Scientist: The target is a DUF2577 domain-containing protein from Clostridium.

Target sequence: MFKDRENIAPPNFLIGKVVTLDPIKISINNGAAYFTEGQNLKVCETLKTMTGTIIVNGESQTFSIKRDLNENDEILCFPLNNKYFIAFDKI

Starting nanobody, numbered sequentially: QVQLVESGGGLVQSGDSLRLSCTASGRVYSIGLMGWYRQAPGKRRELVADIMSAGNPAYADSVKGRFTISRDNTKDTVYLQMNSLKPEDTAVYYCNAFIESIHKHYWGKGTQVTVSS

This is the structural model for those sequences.
């Protein structure tokens, strides 16, 4: 009876730790694997500096918001495919 | 305390080869990741290649096919074989060892590689 309502398997989330910042490299499972931006890691834009424009006193001005990402920060990660992991956000 | 000693840098011509080595000594934890970074004048330090203790090397796109990283765990030594060198490879090359158990990087003092055209 309940076999007809199989739940969608949850994503395979992992907690990674930041090893370096330039490039961003994440350690998974205490060094069992390493993932590097530009190779096998894709980093969500919300973990990076965001820029935009705002109107102040009728004038357009630029702004930036920098994320405070540091070595040893914990990052929620999950696989995208057989090649890439996603670094989603700090936890 | 871990110390990293690099060797093998020098002045060479375009198309030449060099082999860098780096040995870790001192109070030695299990070293999960060893690798090479480089920094040219006016540029940021960039990863060249690294390798886990179990193998599984990774390379920057700019050096794939020309550079080979290898590691001898019995000597805590990492090697970088640099073939088909280009003037763009000119930089100070730094050894890095990352120790997962204490989540800490150790850096060598660097060795200069200069490639003339």
């Amino acid at each position: 009876m309940f076999k007809d309502r199989e739940n969608i398997a949850p994503p395979n989330f992992l907690i990674g730790k930041v090893v370096t910042l330039d490039p961003i490299k994440i350690s998974i499972n205490n060094g069992a694997a390493y993932f590097t931006e530009g190779q096998n890691l894709k980093v969500c834009e919300t973990l990076k500096t965001m820029t935009g424009t705002i109107i102040v006193n009728g004038e357009s001005q630029t702004f930036s918001i920098k994320r405070d990402l540091n070595e040893n920060d914990e990052i929620l990660c999950f696989p995208l495919n057989n090649k890439y992991f996603i670094a989603f956000d700090k936890i | 305390q871990v110390q990293l000693v690099e060797s093998g840098g020098g002045l060479v011509q375009s198309g030449d080869s060099l082999r860098l080595s780096c040995t870790a000594s001192g109070r030695v934890y299990s070293i999960g990741l060893m690798g090479w970074y480089r920094q040219a004048p006016g540029k940021r330090r960039e990863l060249v290649a690294d390798i886990m203790s179990a193998g599984n090397p990774a390379y920057a796109d700019s050096v794939k096919g020309r550079f080979t990283i290898s590691r001898d765990n019995t000597k805590d030594t990492v090697y970088l074989q640099m073939n088909s060198l280009k003037p763009e490879d000119t930089a100070v090359y730094y050894c890095n060892a990352f120790i997962e158990s204490i989540h800490k990087h150790y850096w060598g003092k660097g060795t200069q590689v200069t490639v003339s055209s």

All structures and outcomes here are computed predictions, untested by experiment.

The first step makes P57T, F98V and K104R in the binder. What do the old residues touch, and what happens?

Colleague: F98, in CDR3, rests against the target's V19 and Y34, while P57 and K104 have no stable contacts. Predicted affinity decreases, so the starting design remains the reference, the best so far. The variant cannot be placed reliably on the target. Lost hydrophobic contact at 98 may contribute, but the three edits cannot be separated.

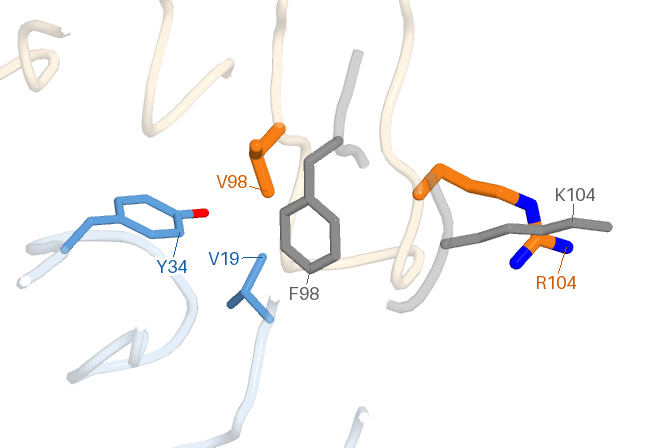
Binder edits F98V and K104R with target V19 and Y34; old side chains are gray, new ones orange and target residues blue. Each close-up shows one of several predicted models, with close polar atoms joined by dashes; a bond that most other predictions lack is treated as absent in the text.

Scientist: What about L33Y with H105F?

Colleague: L33, in CDR1, lies against target K25 and Y34. H105, in CDR3, touches target V19 and hydrogen-bonds to its backbone. The pair scores below the reference and is dropped. Its binding position is uncertain, though phenylalanine's side chain cannot make that hydrogen bond, which may be part of the cost.

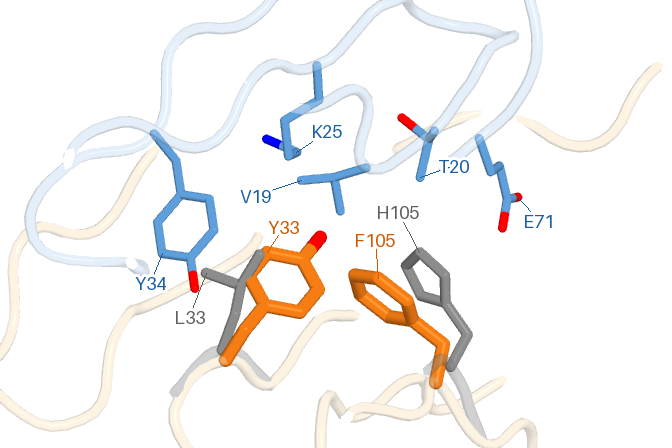
H105F and L33Y, overlaid on the reference pose, with target V19, K25, Y34 and E71.

Scientist: How does L33F fare alongside Y59Q?

Colleague: L33 meets target K25 and Y34, and the backbone of Y59, in CDR2, hydrogen-bonds to target Q39. Predicted affinity increases, and this becomes the reference.

F33 keeps both neighbours and also reaches target V19, while Q59 has no persistent contact. Elsewhere, binder A58 meets target Q39, E100 gains a salt bridge to target K17, and H103 hydrogen-bonds to target E71. E100 loses its bond to the target's G31 backbone, and H105 its packing against V19. The larger ring plausibly covers more hydrophobic surface, although neither edit is tested alone.

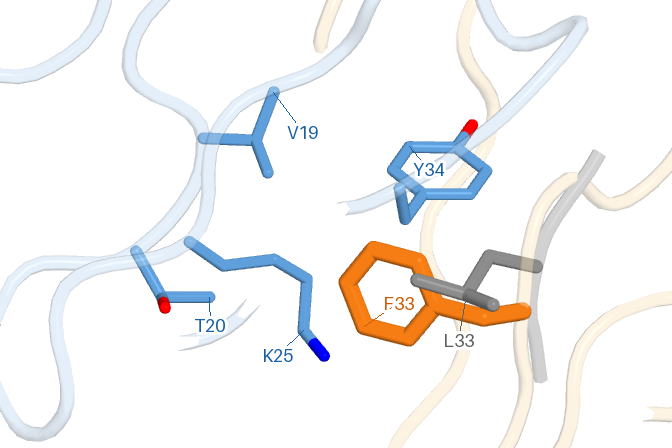
L33F with target V19, T20, K25 and Y34.

Scientist: From there, what do F33L and M52W do?

Colleague: F33 spans target V19, K25 and Y34, and M52, in CDR2, sits against target A33 and Y34. The modelled interface deteriorates sharply, so neither edit is kept. No dependable arrangement emerges. A rigid tryptophan may fit poorly where flexible methionine lay, with the change at 33 also affecting the packing around Y34.

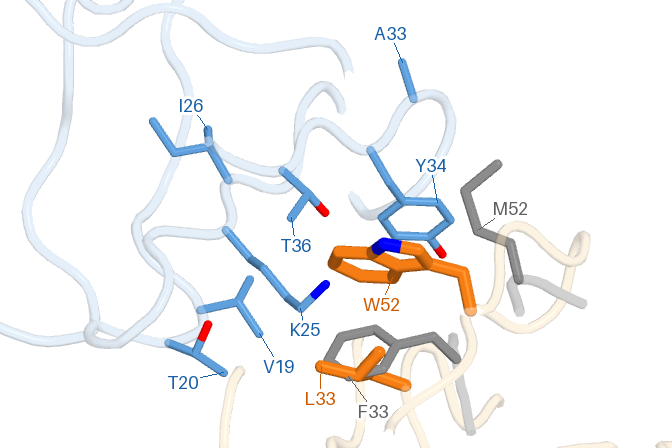
F33L and M52W with target V19, K25, A33 and Y34.

Scientist: And H105S by itself?

Colleague: H105 now hydrogen-bonds to the target's V19 backbone and to its E71. Predicted affinity is much lower, and the reference stands. The loss belongs to this one edit, but with no trustworthy placement, the contacts do not explain it. Serine can also form hydrogen bonds, so perhaps its shorter reach matters with these particular neighbours.

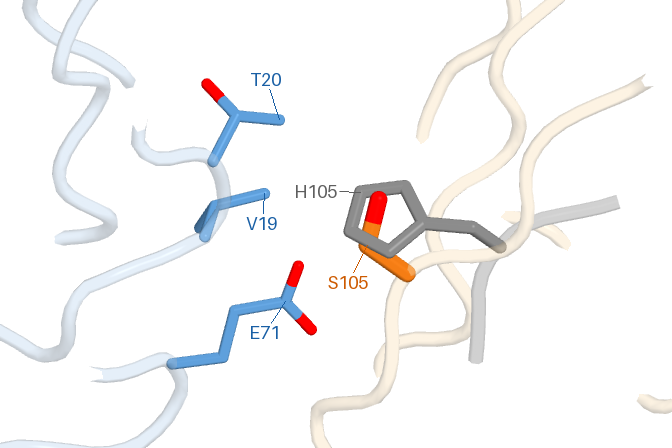
H105S with target V19, T20 and E71.

Scientist: The next step pairs F33M with F98W. What follows?

Colleague: Both phenylalanines contact target V19 and Y34, and F33 also touches target K25. The variant scores far below the reference and is discarded. Its new contacts are unresolved. Because the two positions share one patch, a bulkier ring at 98 might crowd it in a way that methionine at 33 cannot offset.

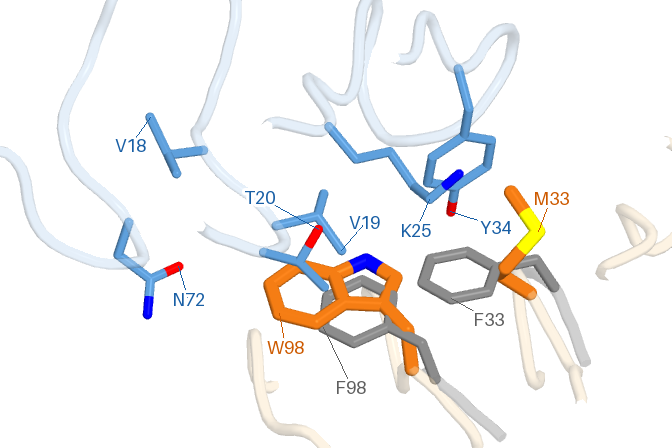
F33M and F98W with target V19, K25 and Y34.

Scientist: What happens with G32A and F98H?

Colleague: G32, in CDR1, only grazes target Y34, whereas F98 lies against both that residue and target V19. The predicted effect is strongly negative, so the reference is unchanged. The complex is too uncertain to read. Polar histidine may suit this hydrophobic patch poorly, or replacing glycine may restrict the loop.

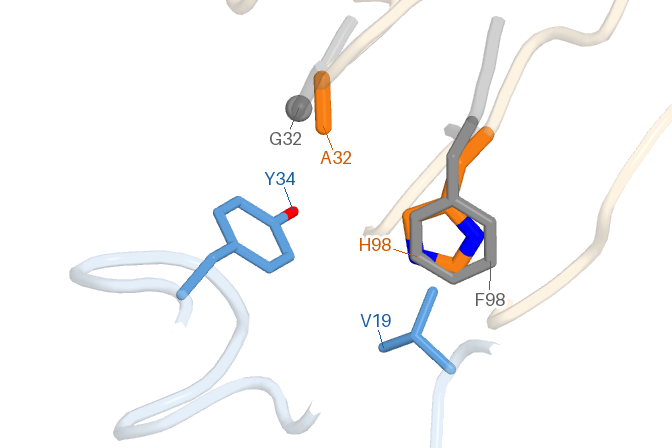
F98H and G32A with target V19 and Y34.

Scientist: Suppose G32A comes with D50M and A58V instead.

Colleague: G32 brushes target Y34. In CDR2, D50 forms a salt bridge with target K25, and A58 touches target Q39. Predicted affinity decreases greatly, and none of these is carried forward. There is no reliable geometry to inspect. Methionine would deprive the lysine of its negative partner, a plausible cost, though the other edits may contribute.

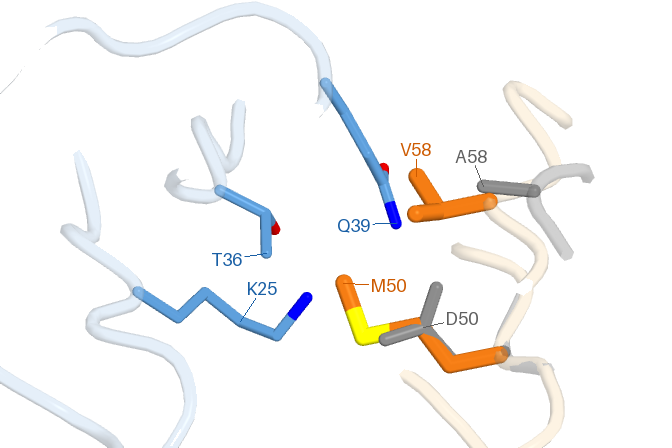
A58V and D50M, overlaid on the reference pose, with target K25, T36 and Q39.

Scientist: How about G32L and E100Y?

Colleague: G32 has only its light contact with target Y34. E100, in CDR3, is well connected to the target: it forms a salt bridge with K17, hydrogen-bonds to S27 and Y34, and rests against N30 and G31. This pair scores far below the reference and is set aside. Its placement is unresolved. Tyrosine removes the charge and adds bulk at a polar site, which could disrupt that network, while leucine could strain CDR1.

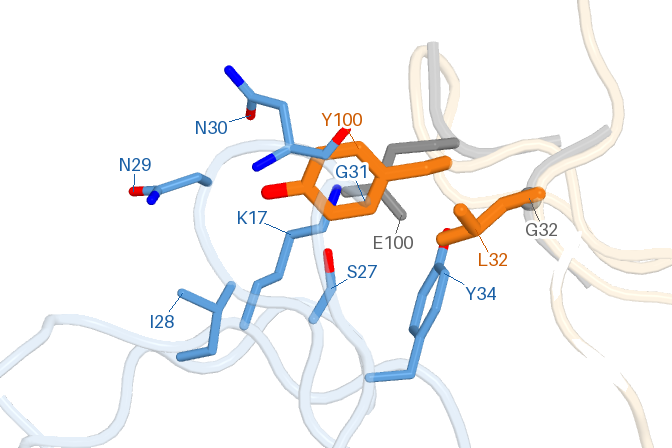
E100Y and G32L, overlaid on the reference pose, with target K17, S27, N30, G31 and Y34.

Scientist: What do A58G and F98V give?

Colleague: A58 contacts target Q39, and F98 covers target V19 and Y34. Predicted affinity is much lower, so the reference holds. No clear binding mode appears. Both edits trim contacting side chains, and glycine may loosen CDR2, but this step cannot tell us whether valine itself is unsuitable.

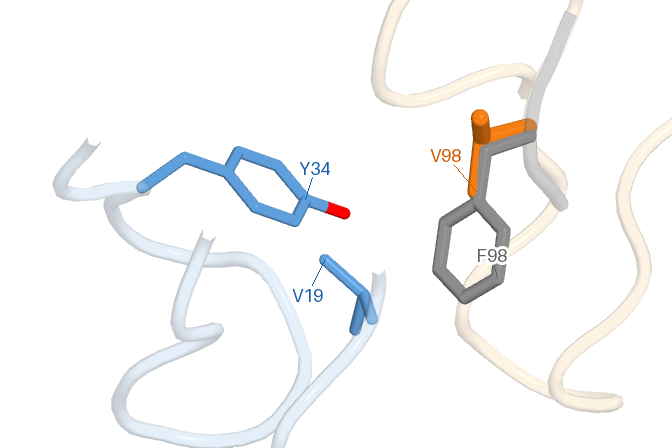
F98V, overlaid on the reference pose, with target V19 and Y34.

Scientist: And G32F, F33N and H103E together?

Colleague: G32 skims target Y34, and F33 lies across target V19, K25 and Y34. H103, in CDR3, hydrogen-bonds to target K17, E71 and N72 and also touches V19. The modelled interface deteriorates severely, and the edits are dropped. New contacts cannot be assigned. Asparagine gives up hydrophobic surface, glutamate might repel target E71, and a ring at 32 might not fit.

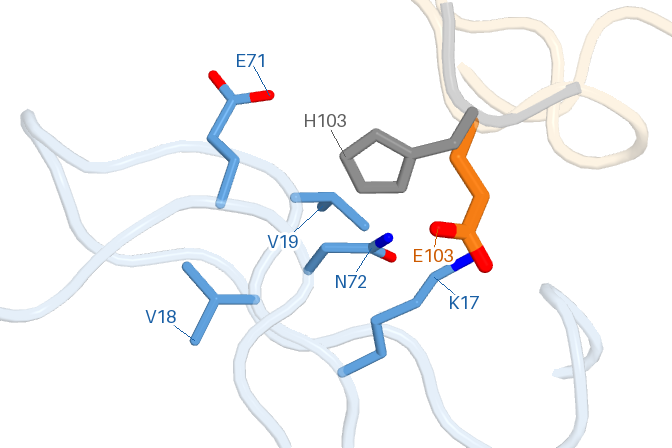
H103E, overlaid on the reference pose, with target K17, V19, E71 and N72.

Scientist: What is the result of combining F33L, F98V and H105S?

Colleague: F33 and F98 share target V19 and Y34, with F33 also on K25, while H105 bonds to the target's V19 backbone and E71. Predicted affinity is higher, making this the new reference.

L33 touches target K25 and Y34, V98 touches V19, and S105 keeps both of histidine's hydrogen bonds. The binder's framework contacts also change. Y37 meets target P23 and hydrogen-bonds to target K25, and R45 bonds to the backbone of target D22. In exchange, R44 loses its salt bridge to D22, L47 leaves P23, and M52 in CDR2 leaves target A33.

Each edit has appeared in a losing variant, H105S even alone. Shrinking all three together may let the binder settle differently, with serine in reach of its partners.

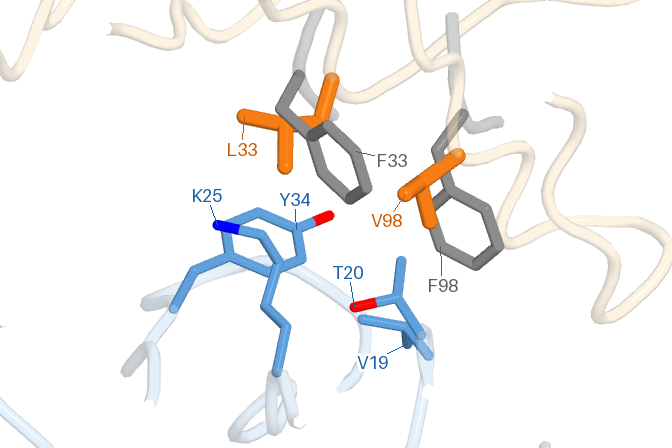
F33L and F98V with target V19, T20, K25 and Y34.

Scientist: On that reference, what do N96D, E100D and S105A do?

Colleague: N96, in CDR3, grazes target T20. E100 has its salt bridge to target K17 and its surrounding polar contacts, and S105 bonds to the target's V19 backbone and E71. The predicted effect is negative, so the reference stays.

D100 still bonds to target S27 and Y34 but loses the salt bridge. A105 loses both hydrogen bonds and only brushes target V19 and T20, while D96 lightly touches target T20 and K25. Binder L47 and H103 gain packing against target Q39 and K17, respectively. The shorter acid and the missing hydroxyl probably outweigh those gains.

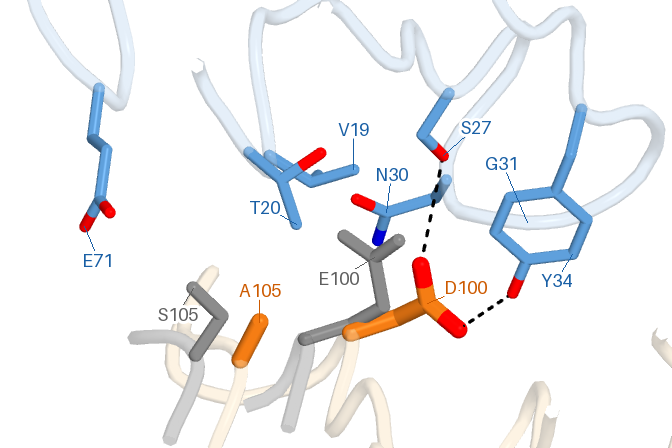
E100D and S105A with target V19, S27, Y34 and E71.

Scientist: What if E100D comes with L33F and S105D?

Colleague: L33 contacts target K25 and Y34, E100 reaches target K17, S27 and Y34, and S105 bonds to target V19 and E71. Predicted affinity decreases steeply, and nothing is kept. The variant has no dependable placement. Aspartate at 105 could repel E71, the shorter acid at 100 may again miss K17, and phenylalanine may not suit this background.

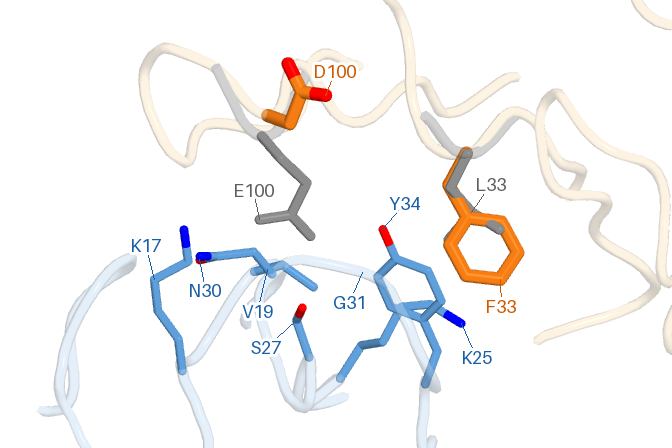
E100D and L33F, overlaid on the reference pose, with target K17, V19, K25, S27 and Y34.

Scientist: How does P57T do alone?

Colleague: P57, in CDR2, makes no lasting contact with the target. The variant scores above the reference and replaces it. T57 has no stable contact either, and the only new feature is binder R44 approaching target K48, a pairing of like charges. The contacts do not explain the gain, though removing proline might relax the backbone.

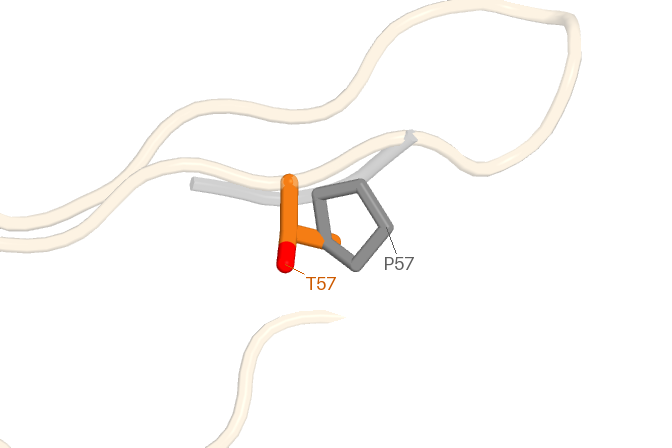
P57T, with no target residue close enough to be drawn.

Scientist: And D50T with S105T?

Colleague: D50 pairs with target K25, and S105 hydrogen-bonds to the target's V19 backbone and E71. Predicted affinity is far lower, so both edits are rejected. The binding geometry is uncertain. Threonine at 50 cannot supply the charge, and at 105 its extra methyl group might hinder the hydroxyl's approach.

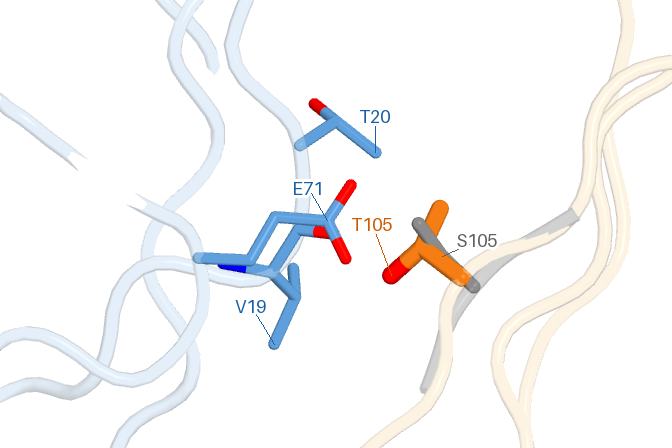
S105T, overlaid on the reference pose, with target V19, T20 and E71.

Scientist: Which design comes out best overall?

Colleague: The one carrying P57T, Y59Q, F98V and H105S, with position 33 back to leucine. Its predicted affinity is far higher than the starting design's, and its interface is modelled with moderate confidence.

Final sequence: QVQLVESGGGLVQSGDSLRLSCTASGRVYSIGLMGWYRQAPGKRRELVADIMSAGNTAQADSVKGRFTISRDNTKDTVYLQMNSLKPEDTAVYYCNAVIESIHKSYWGKGTQVTVSS

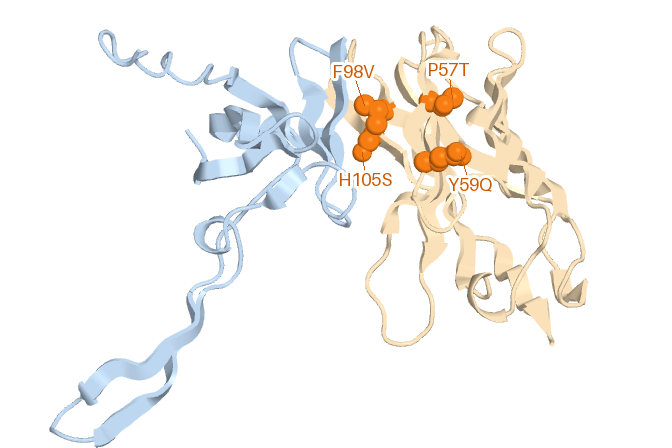
The whole final complex, with the target pale blue, the binder pale orange and side chains that differ from the start as orange spheres.

Scientist: So what does this target want from a binder?

Colleague: The predictions favor hydrophobic side chains at binder positions 33, 52 and 98, around target V19 and Y34. Their sizes seem to matter jointly: the best design combines leucine, methionine and valine with a small hydrogen-bonding serine at 105, which reaches the target's V19 backbone and E71.

They also favor keeping acids opposite the target's lysines, with D50 facing K25 and the longer E100 reaching K17 while bonding to S27 and Y34. Binder H103 adds hydrogen bonds to target K17 and N72, and framework residues Y37, R45 and W107 engage the target's stretch from T20 to K25. Threonine is preferred to proline at 57, without a direct contact.

Variants that remove those acids, put tryptophan at 52 or 98, replace G32, or bring an acid near target E71 all score lower, although each carries several edits. Judge neighbouring positions together, because an edit that lowers predicted affinity alone can belong to the best combination.